Mutating a minibinder against the bL12 C-terminal domain

Our target is a protein from Protostomia containing the C-terminal domain of large ribosomal subunit protein bL12. Every structure and outcome here is computed, and no affinity has been measured.

The target sequence is: MPMMGGVPVGSTESATTAAEDQQQQPTKSSFTVKLVKFDAAKKVPLIKEIKLLVPEMNLVQAKKFVESAPGNVKVDISKDEAEDIKKTLEAAGATIEIE

The starting design, an 81-residue minibinder, is: PLYSKRRIKRIIRRYVRRASSSKERRRVIRRLIRIVYRRYRRRQGKKADEAYKEFLLLIEDEDNPNNQLQYALLFVDEIVN

Structure prediction before any mutation:
């Protein structure tokens, strides 16, 4: 009875890992940076930082956002990004909560 | 003559410091910024027009003298190269 030698068939091992879904993980992997309140003496530095973080806002919109605290600065971002933003905004006189 | 960004800011700070009331400070700032705007409008075009409109809205309802000054300095930063 002749037997054929094993020839690998089906190149099914081209990708070894599924791509990570970085956006919608059920474990706390998506964070919100909330502006709670601000130091009135440092309002304009804070407005500038908000505009840099949210470039679709112009300065008037950023001013109104800051004056209307509390409000969400960024939503659905990584923990590392949220911590960096918190550090930056606190240096500008903000009180920040990460949720 | 065309002044540097640094010299324009120094002039603005000097005039703001001399203002005797919040109303006069706002008036002086608006006058100074209008001069800067008209000087740089030709070079910056629409960018200058947008920045100037933005400045007028920011200063309109601001009563804190430091914030009034800061809005003026931001305008200068935006349009004076």
């Amino acid at each position: 009875m002749p037997m054929m030698g094993g020839v690998p068939v089906g190149s099914t091992e081209s990708a070894t890992t599924a791509a990570e879904d970085q956006q919608q993980q059920p474990t706390k992997s998506s964070f919100t940076v909330k502006l709670v309140k601000f130091d009135a003496a440092k309002k304009v530095p804070l407005i500038k930082e908000i505009k840099l973080l949210v470039p679709e806002m112009n300065l008037v919109q950023a001013k109104k956002f800051v004056e209307s605290a509390p409000g969400n600065v960024k939503v659905d971002i990584s923990k590392d990004e949220a911590e960096d933003i918190k550090k930056t905004l606190e240096a500008a006189g903000a009180t920040i909560e990460i949720e | 003559p065309l002044y540097s960004k640094r010299r324009i800011k120094r002039i603005i700070r000097r005039y703001v410091r001399r203002a005797s009331s919040s109303k006069e400070r706002r008036r002086v700032i608006r006058r100074l910024i209008r001069i800067v705007y008209r000087r740089y409008r030709r070079r910056q075009g629409k960018k200058a027009d947008e920045a100037y409109k933005e400045f007028l809205l920011l200063i309109e309802d601001e009563d804190n003298p430091n914030n009034q000054l800061q809005y003026a300095l931001l305008f200068v930063d935006e349009i004076v190269n």

The binder meets a largely helical surface with its third and fourth helices and the loop between them. On helix 3, Glu54, Leu57 and Leu58 gather around target Val60. The loop's Asp61 and Glu62 form salt bridges with target Lys63 and Lys43, respectively, though both lie near the like-charged target Glu67. On helix 4, Asn67, Gln70 and Tyr71 cover target Val44, while Leu74 rests against target Lys48. Each trial mutates the binder and is compared with the reference, the best design so far.

Should glutamine in place of Glu54 be considered a gain-of-binding mutation? Yes, it is predicted to gain binding. The glutamate lies against target Asn58, Leu59 and Val60 and hydrogen-bonds to the Leu59 backbone, whereas glutamine keeps only Asn58 and Val60. Contacts alone do not explain the gain, but a neutral amide may be cheaper to shield from water beside these uncharged residues. This becomes the reference.

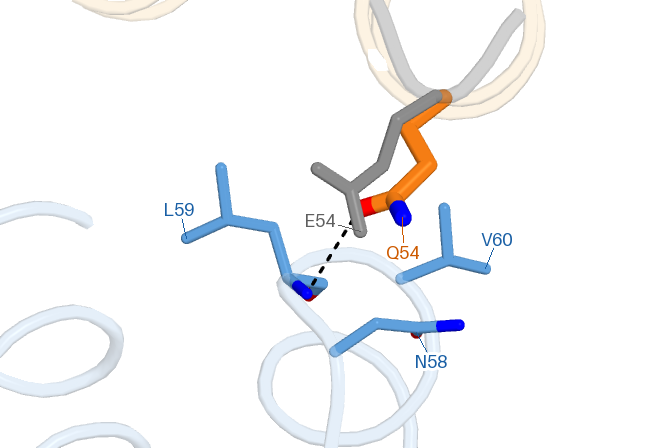
Glutamine in place of Glu54 beside target Asn58, Leu59 and Val60, with the old side chain gray, the new one orange and target residues blue. Dashes in these pictures mark polar contacts in a single prediction; some don't hold up in repeat predictions, and the text doesn't count them.

Would you expect valine in place of Leu58 to destabilise the complex? No, the complex is likely stabilised. Both side chains touch target Leu59, Val60 and Lys63, but the shorter one may let the binder settle differently. Binder Gln54 now reaches target Leu59, Tyr71 trades target Lys63 for Ile47, and Asp77 pairs with target Lys48. Valine is carried forward.

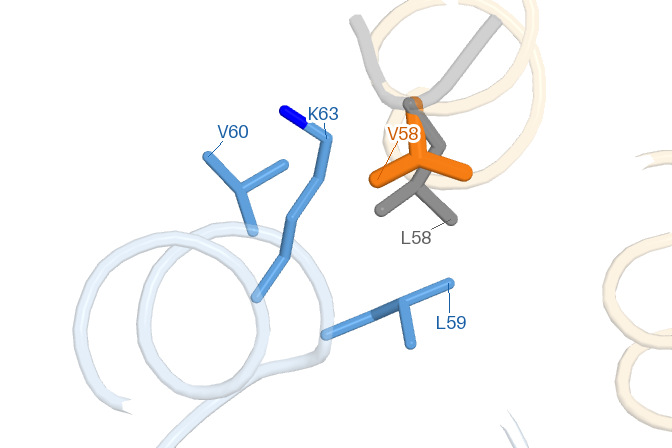
Valine in place of Leu58, with target Leu59, Val60 and Lys63.

Take glutamate in place of Gln54, arginine in place of Phe55, phenylalanine in place of Leu57 and asparagine in place of Asp61: better binder, worse or equivalent? Much worse, by prediction. The pose shifts, and although Arg55 finds target Asn58 and Val60, Glu54 only grazes Val60 and Phe57 lets go of it. The loop loses its salt bridges to target Lys63 and Lys43. No single mutation can be blamed, and the reference stays.

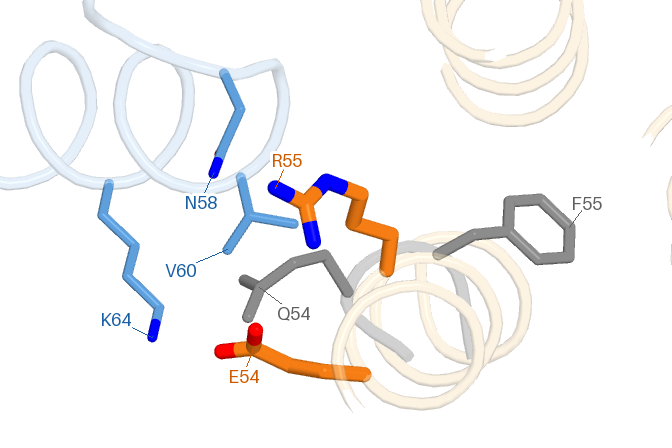
Glutamate in place of Gln54 and arginine in place of Phe55 near target Asn58, Val60 and Lys64, with the old binder laid onto the new pose.

Does glycine in place of Gln70 do anything to binding at all? Yes, it greatly weakens predicted binding. The glutamine lies against target Val44 and Pro45, while the glycine variant adopts a different pose and merely brushes target Leu59. Removing the side chain probably costs both packing and rigidity in helix 4. We keep glutamine.

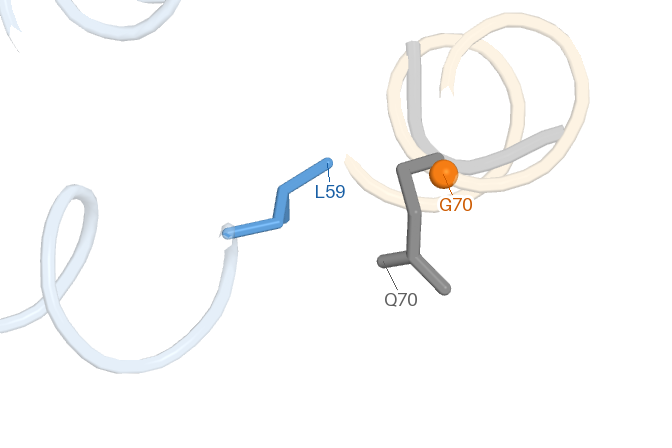
Glycine in place of Gln70 with target Leu59, the old binder laid onto the new pose.

If we put arginine in place of Lys53, glutamate in place of Gln54, leucine in place of Val58 and aspartate in place of Asn67, do we lose affinity? Yes, predicted affinity falls. Arg53 stays clear of the target, and Asp67 adds a salt bridge to target Lys43, but binder Tyr71 loses target Ile47. The set undoes both earlier gains, which may account for the decline, though nothing is isolated here. The reference stands.

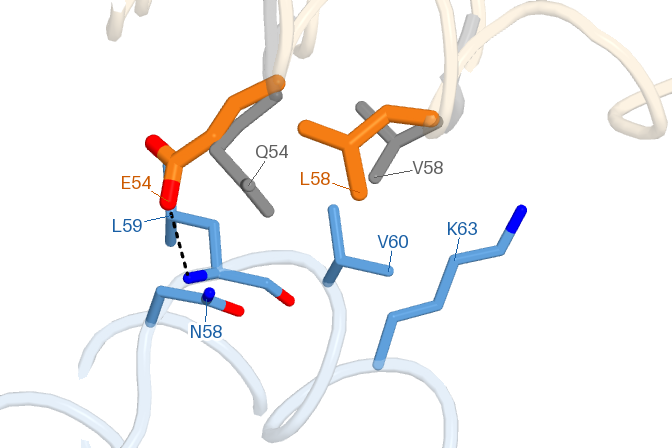
Leucine in place of Val58 and glutamate in place of Gln54, with target Asn58, Leu59, Val60 and Lys63.

Should we count isoleucine in place of Leu57, glycine in place of Val58, aspartate in place of Glu62 and leucine in place of Gln70 as a gain of binding? No, the predicted loss is large. The original residues together engage target Val60, Lys43 and Val44, spanning much of the site. The variant has no reliable pose, so we cannot say which contact fails, and we set it aside.

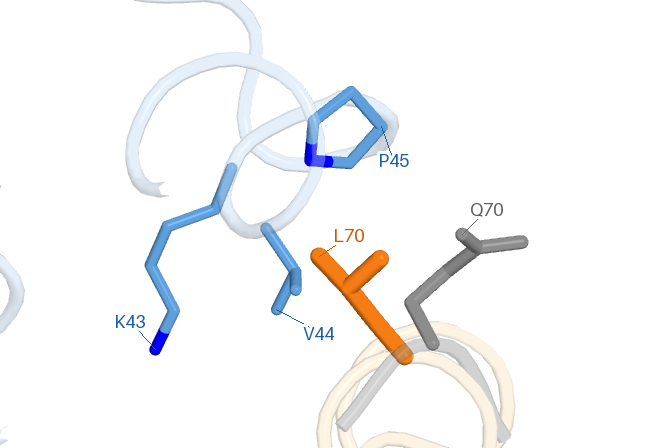
Leucine in place of Gln70 near target Lys43, Val44 and Pro45, with the variant laid onto the earlier design's pose.

Would you expect alanine in place of Lys53 to destabilise the complex? No, stability likely stays about the same. Neither side chain on this part of helix 3 holds a steady target contact. Binder Asp77 loses its salt bridge to target Lys48, which suggests that pairing counts for little. The reference is unchanged.

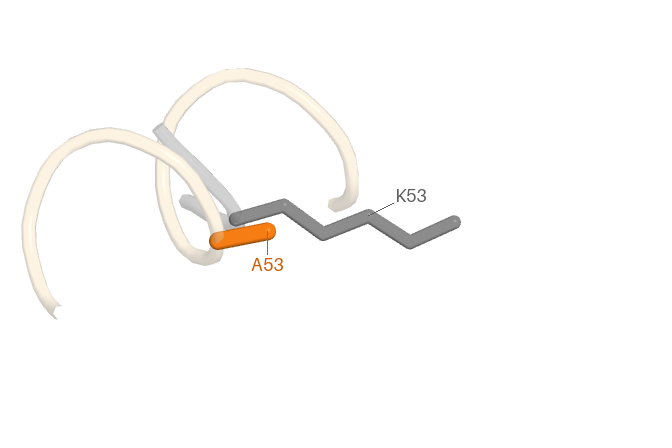
Alanine in place of Lys53, with no target residue close enough to draw.

How does lysine in place of Arg41 rate: better, worse or equivalent? Equivalent, as modelled. This exchange on helix 2 preserves the positive charge, and neither residue engages the target. Arginine stays.

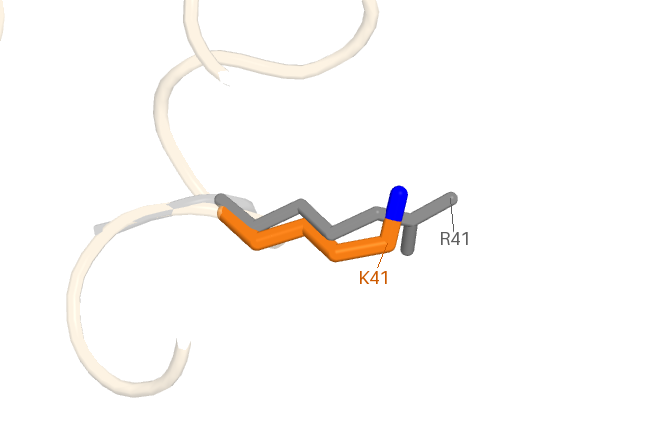
Lysine in place of Arg41, with no target residue within drawing range.

Does leucine in place of the binder's Gln44 change binding at all? Not really, it is predicted to be neutral. This helix 2 position makes no lasting target contact, whether polar or hydrophobic. The bridge from binder Asp77 to target Lys48 again disappears at no evident cost. The mutation is not kept.

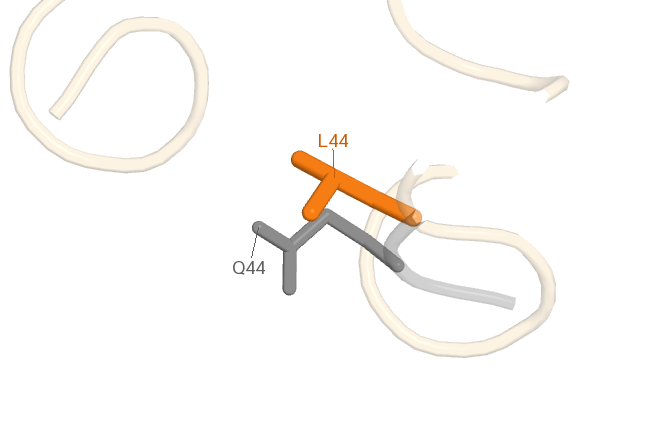
Leucine in place of binder Gln44, with no target residue nearby to draw.

If we put leucine in place of Tyr71, do we lose affinity? Yes, computed affinity falls. Tyrosine spans target Val44 and Ile47, but leucine reaches only Val44, and the salt bridges from binder Asp61 and Asp77 also go. The long aromatic side chain seems better able to cover this hydrophobic patch, so it stays.

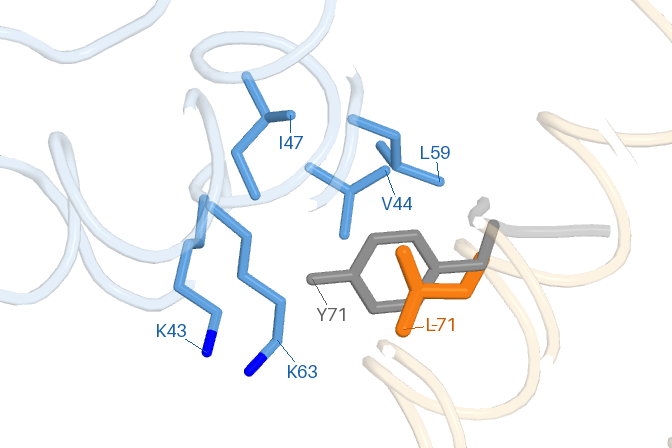
Leucine in place of Tyr71, with target Lys43, Val44, Ile47, Leu59 and Lys63.

Is the combination of glycine in place of Pro1, arginine in place of Lys5, arginine in place of Glu50 and alanine in place of Lys53 a gain-of-binding variant? Yes, the prediction shows a gain. None of these positions contacts the target steadily, before or after. Binder Gln54 moves its hydrogen bond from the backbone of target Val60 to that of Leu59, and binder Asn67 gains one to the backbone of target Lys43. The effect seems indirect and its source is unclear, since Ala53 alone was neutral and the others are untested singly. All four enter the reference.

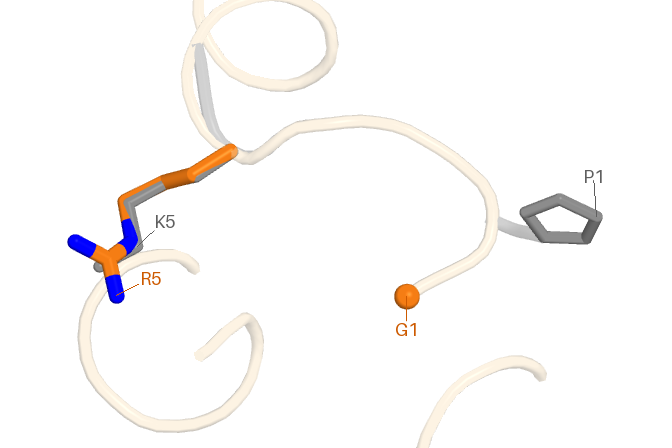
Glycine in place of Pro1 and arginine in place of Lys5, the old binder laid onto the new pose, with no target residue close enough to draw.

Would you expect methionine in place of Val58 to destabilise the complex? Yes, it is likely to be strongly destabilised. Methionine touches the same target Leu59, Val60 and Lys63, but binder Asp61 now sits near the like-charged target Glu67. Binder Asn66 and Asn67 also lose hydrogen bonds to the target backbone at Ala40, Ala41 and Lys43. As with leucine, a longer side chain may disturb how the binder seats. Valine remains.

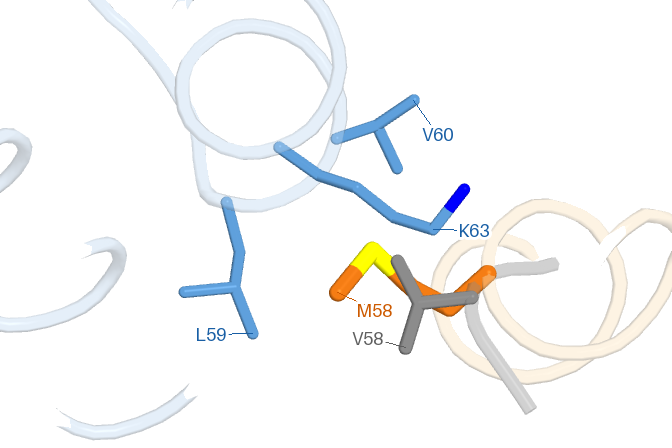
Methionine in place of Val58, with target Leu59, Val60 and Lys63.

And aspartate in place of Val58: better binder, worse or equivalent? Far worse, in the model. No dependable pose emerges to replace the one with valine against target Leu59, Val60 and Lys63. Despite that nearby lysine, a charge is probably poorly tolerated against two hydrophobic side chains. We keep the reference.

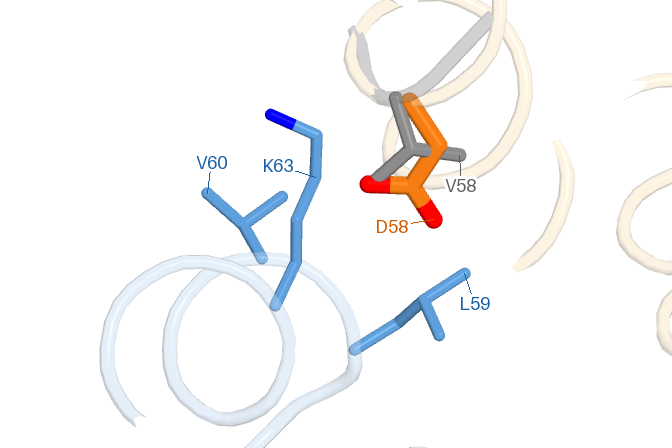
Aspartate in place of Val58 near target Leu59, Val60 and Lys63, with the variant laid onto the earlier design's pose.

Does valine in place of Gln68 do anything to binding? Yes, it strengthens predicted binding. Neither residue at this helix 4 position has a steady target contact, so the cause is uncertain. Binder Tyr71 gains target Lys63, while Asn66 and Asn67 lose their hydrogen bonds to the target backbone. Both changes also accompanied methionine at 58, so they explain neither outcome on their own. This becomes the reference.

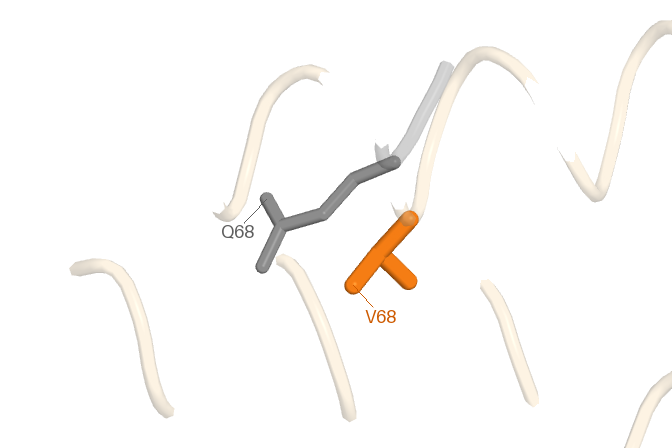
Valine in place of Gln68, with no target residue near enough to draw.

If we put glutamine in place of both Asp61 and Glu62, alanine in place of Leu74 and threonine in place of Asp77, do we lose affinity? Yes, predicted affinity falls sharply, and no trustworthy pose is found. The mutations remove the charges that pair with target Lys63 and Lys43 and trim the leucine that rests on target Lys48, which Asp77 only skims. Losing these lysine partners together is a plausible cause, but their shares are unknown. The reference holds.

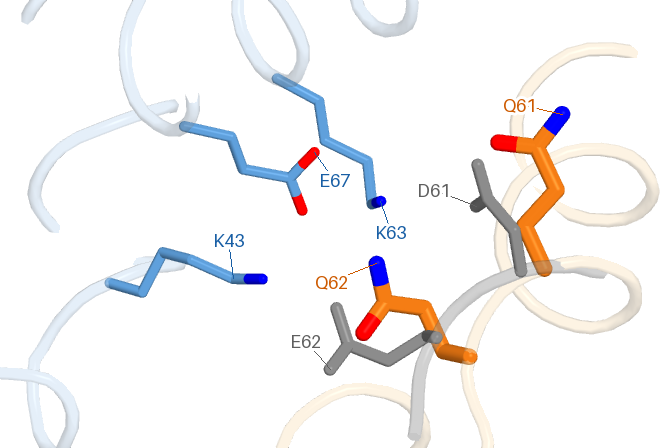
Glutamine in place of Glu62 and Asp61 near target Lys43, Lys63 and Glu67, with the variant laid onto the earlier design's pose.

Should threonine in place of Arg30 be considered a gain-of-binding mutation? No, predicted binding is about the same. Neither residue engages the target from this spot on helix 2, and the reference is retained.

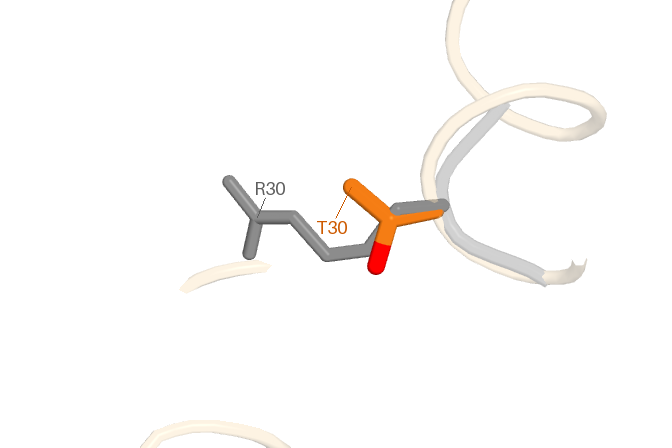
Threonine in place of Arg30, with no target residue close enough to draw.

The best design overall carries Gly1, Arg5, Arg50, Ala53, Gln54, Val58 and Val68. It is predicted to bind far better than the start, with a confidently modelled interface.

Its sequence is: GLYSRRRIKRIIRRYVRRASSSKERRRVIRRLIRIVYRRYRRRQGKKADRAYAQFLLVIEDEDNPNNVLQYALLFVDEIVN

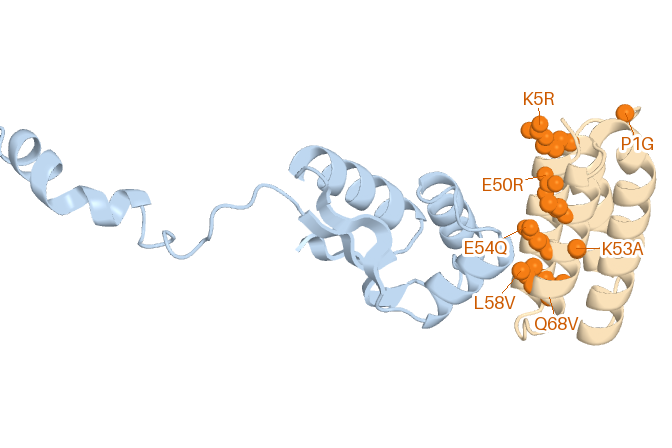
The whole final complex, with the target pale blue, the binder pale orange and side chains that differ from the start as orange spheres.

So what does this target want? Around its Leu59 and Val60, the predictions favor neutral glutamine at binder position 54 and compact, hydrophobic valine at 58. Over its Val44 and Ile47, they favor aromatic Tyr71 with Gln70 beside it. They also support keeping Leu57 against target Val60, Leu74 against target Lys48, and acidic residues at 61 and 62 for target Lys63 and Lys43, although these were changed only in groups.

The predictions argue against a negative charge at binder position 54, a long or acidic side chain at 58, glycine at 70 and trimming Tyr71 to leucine. The helix 2 mutations tried make little difference, yet some other positions outside the interface do improve predicted binding, for reasons the contacts leave open.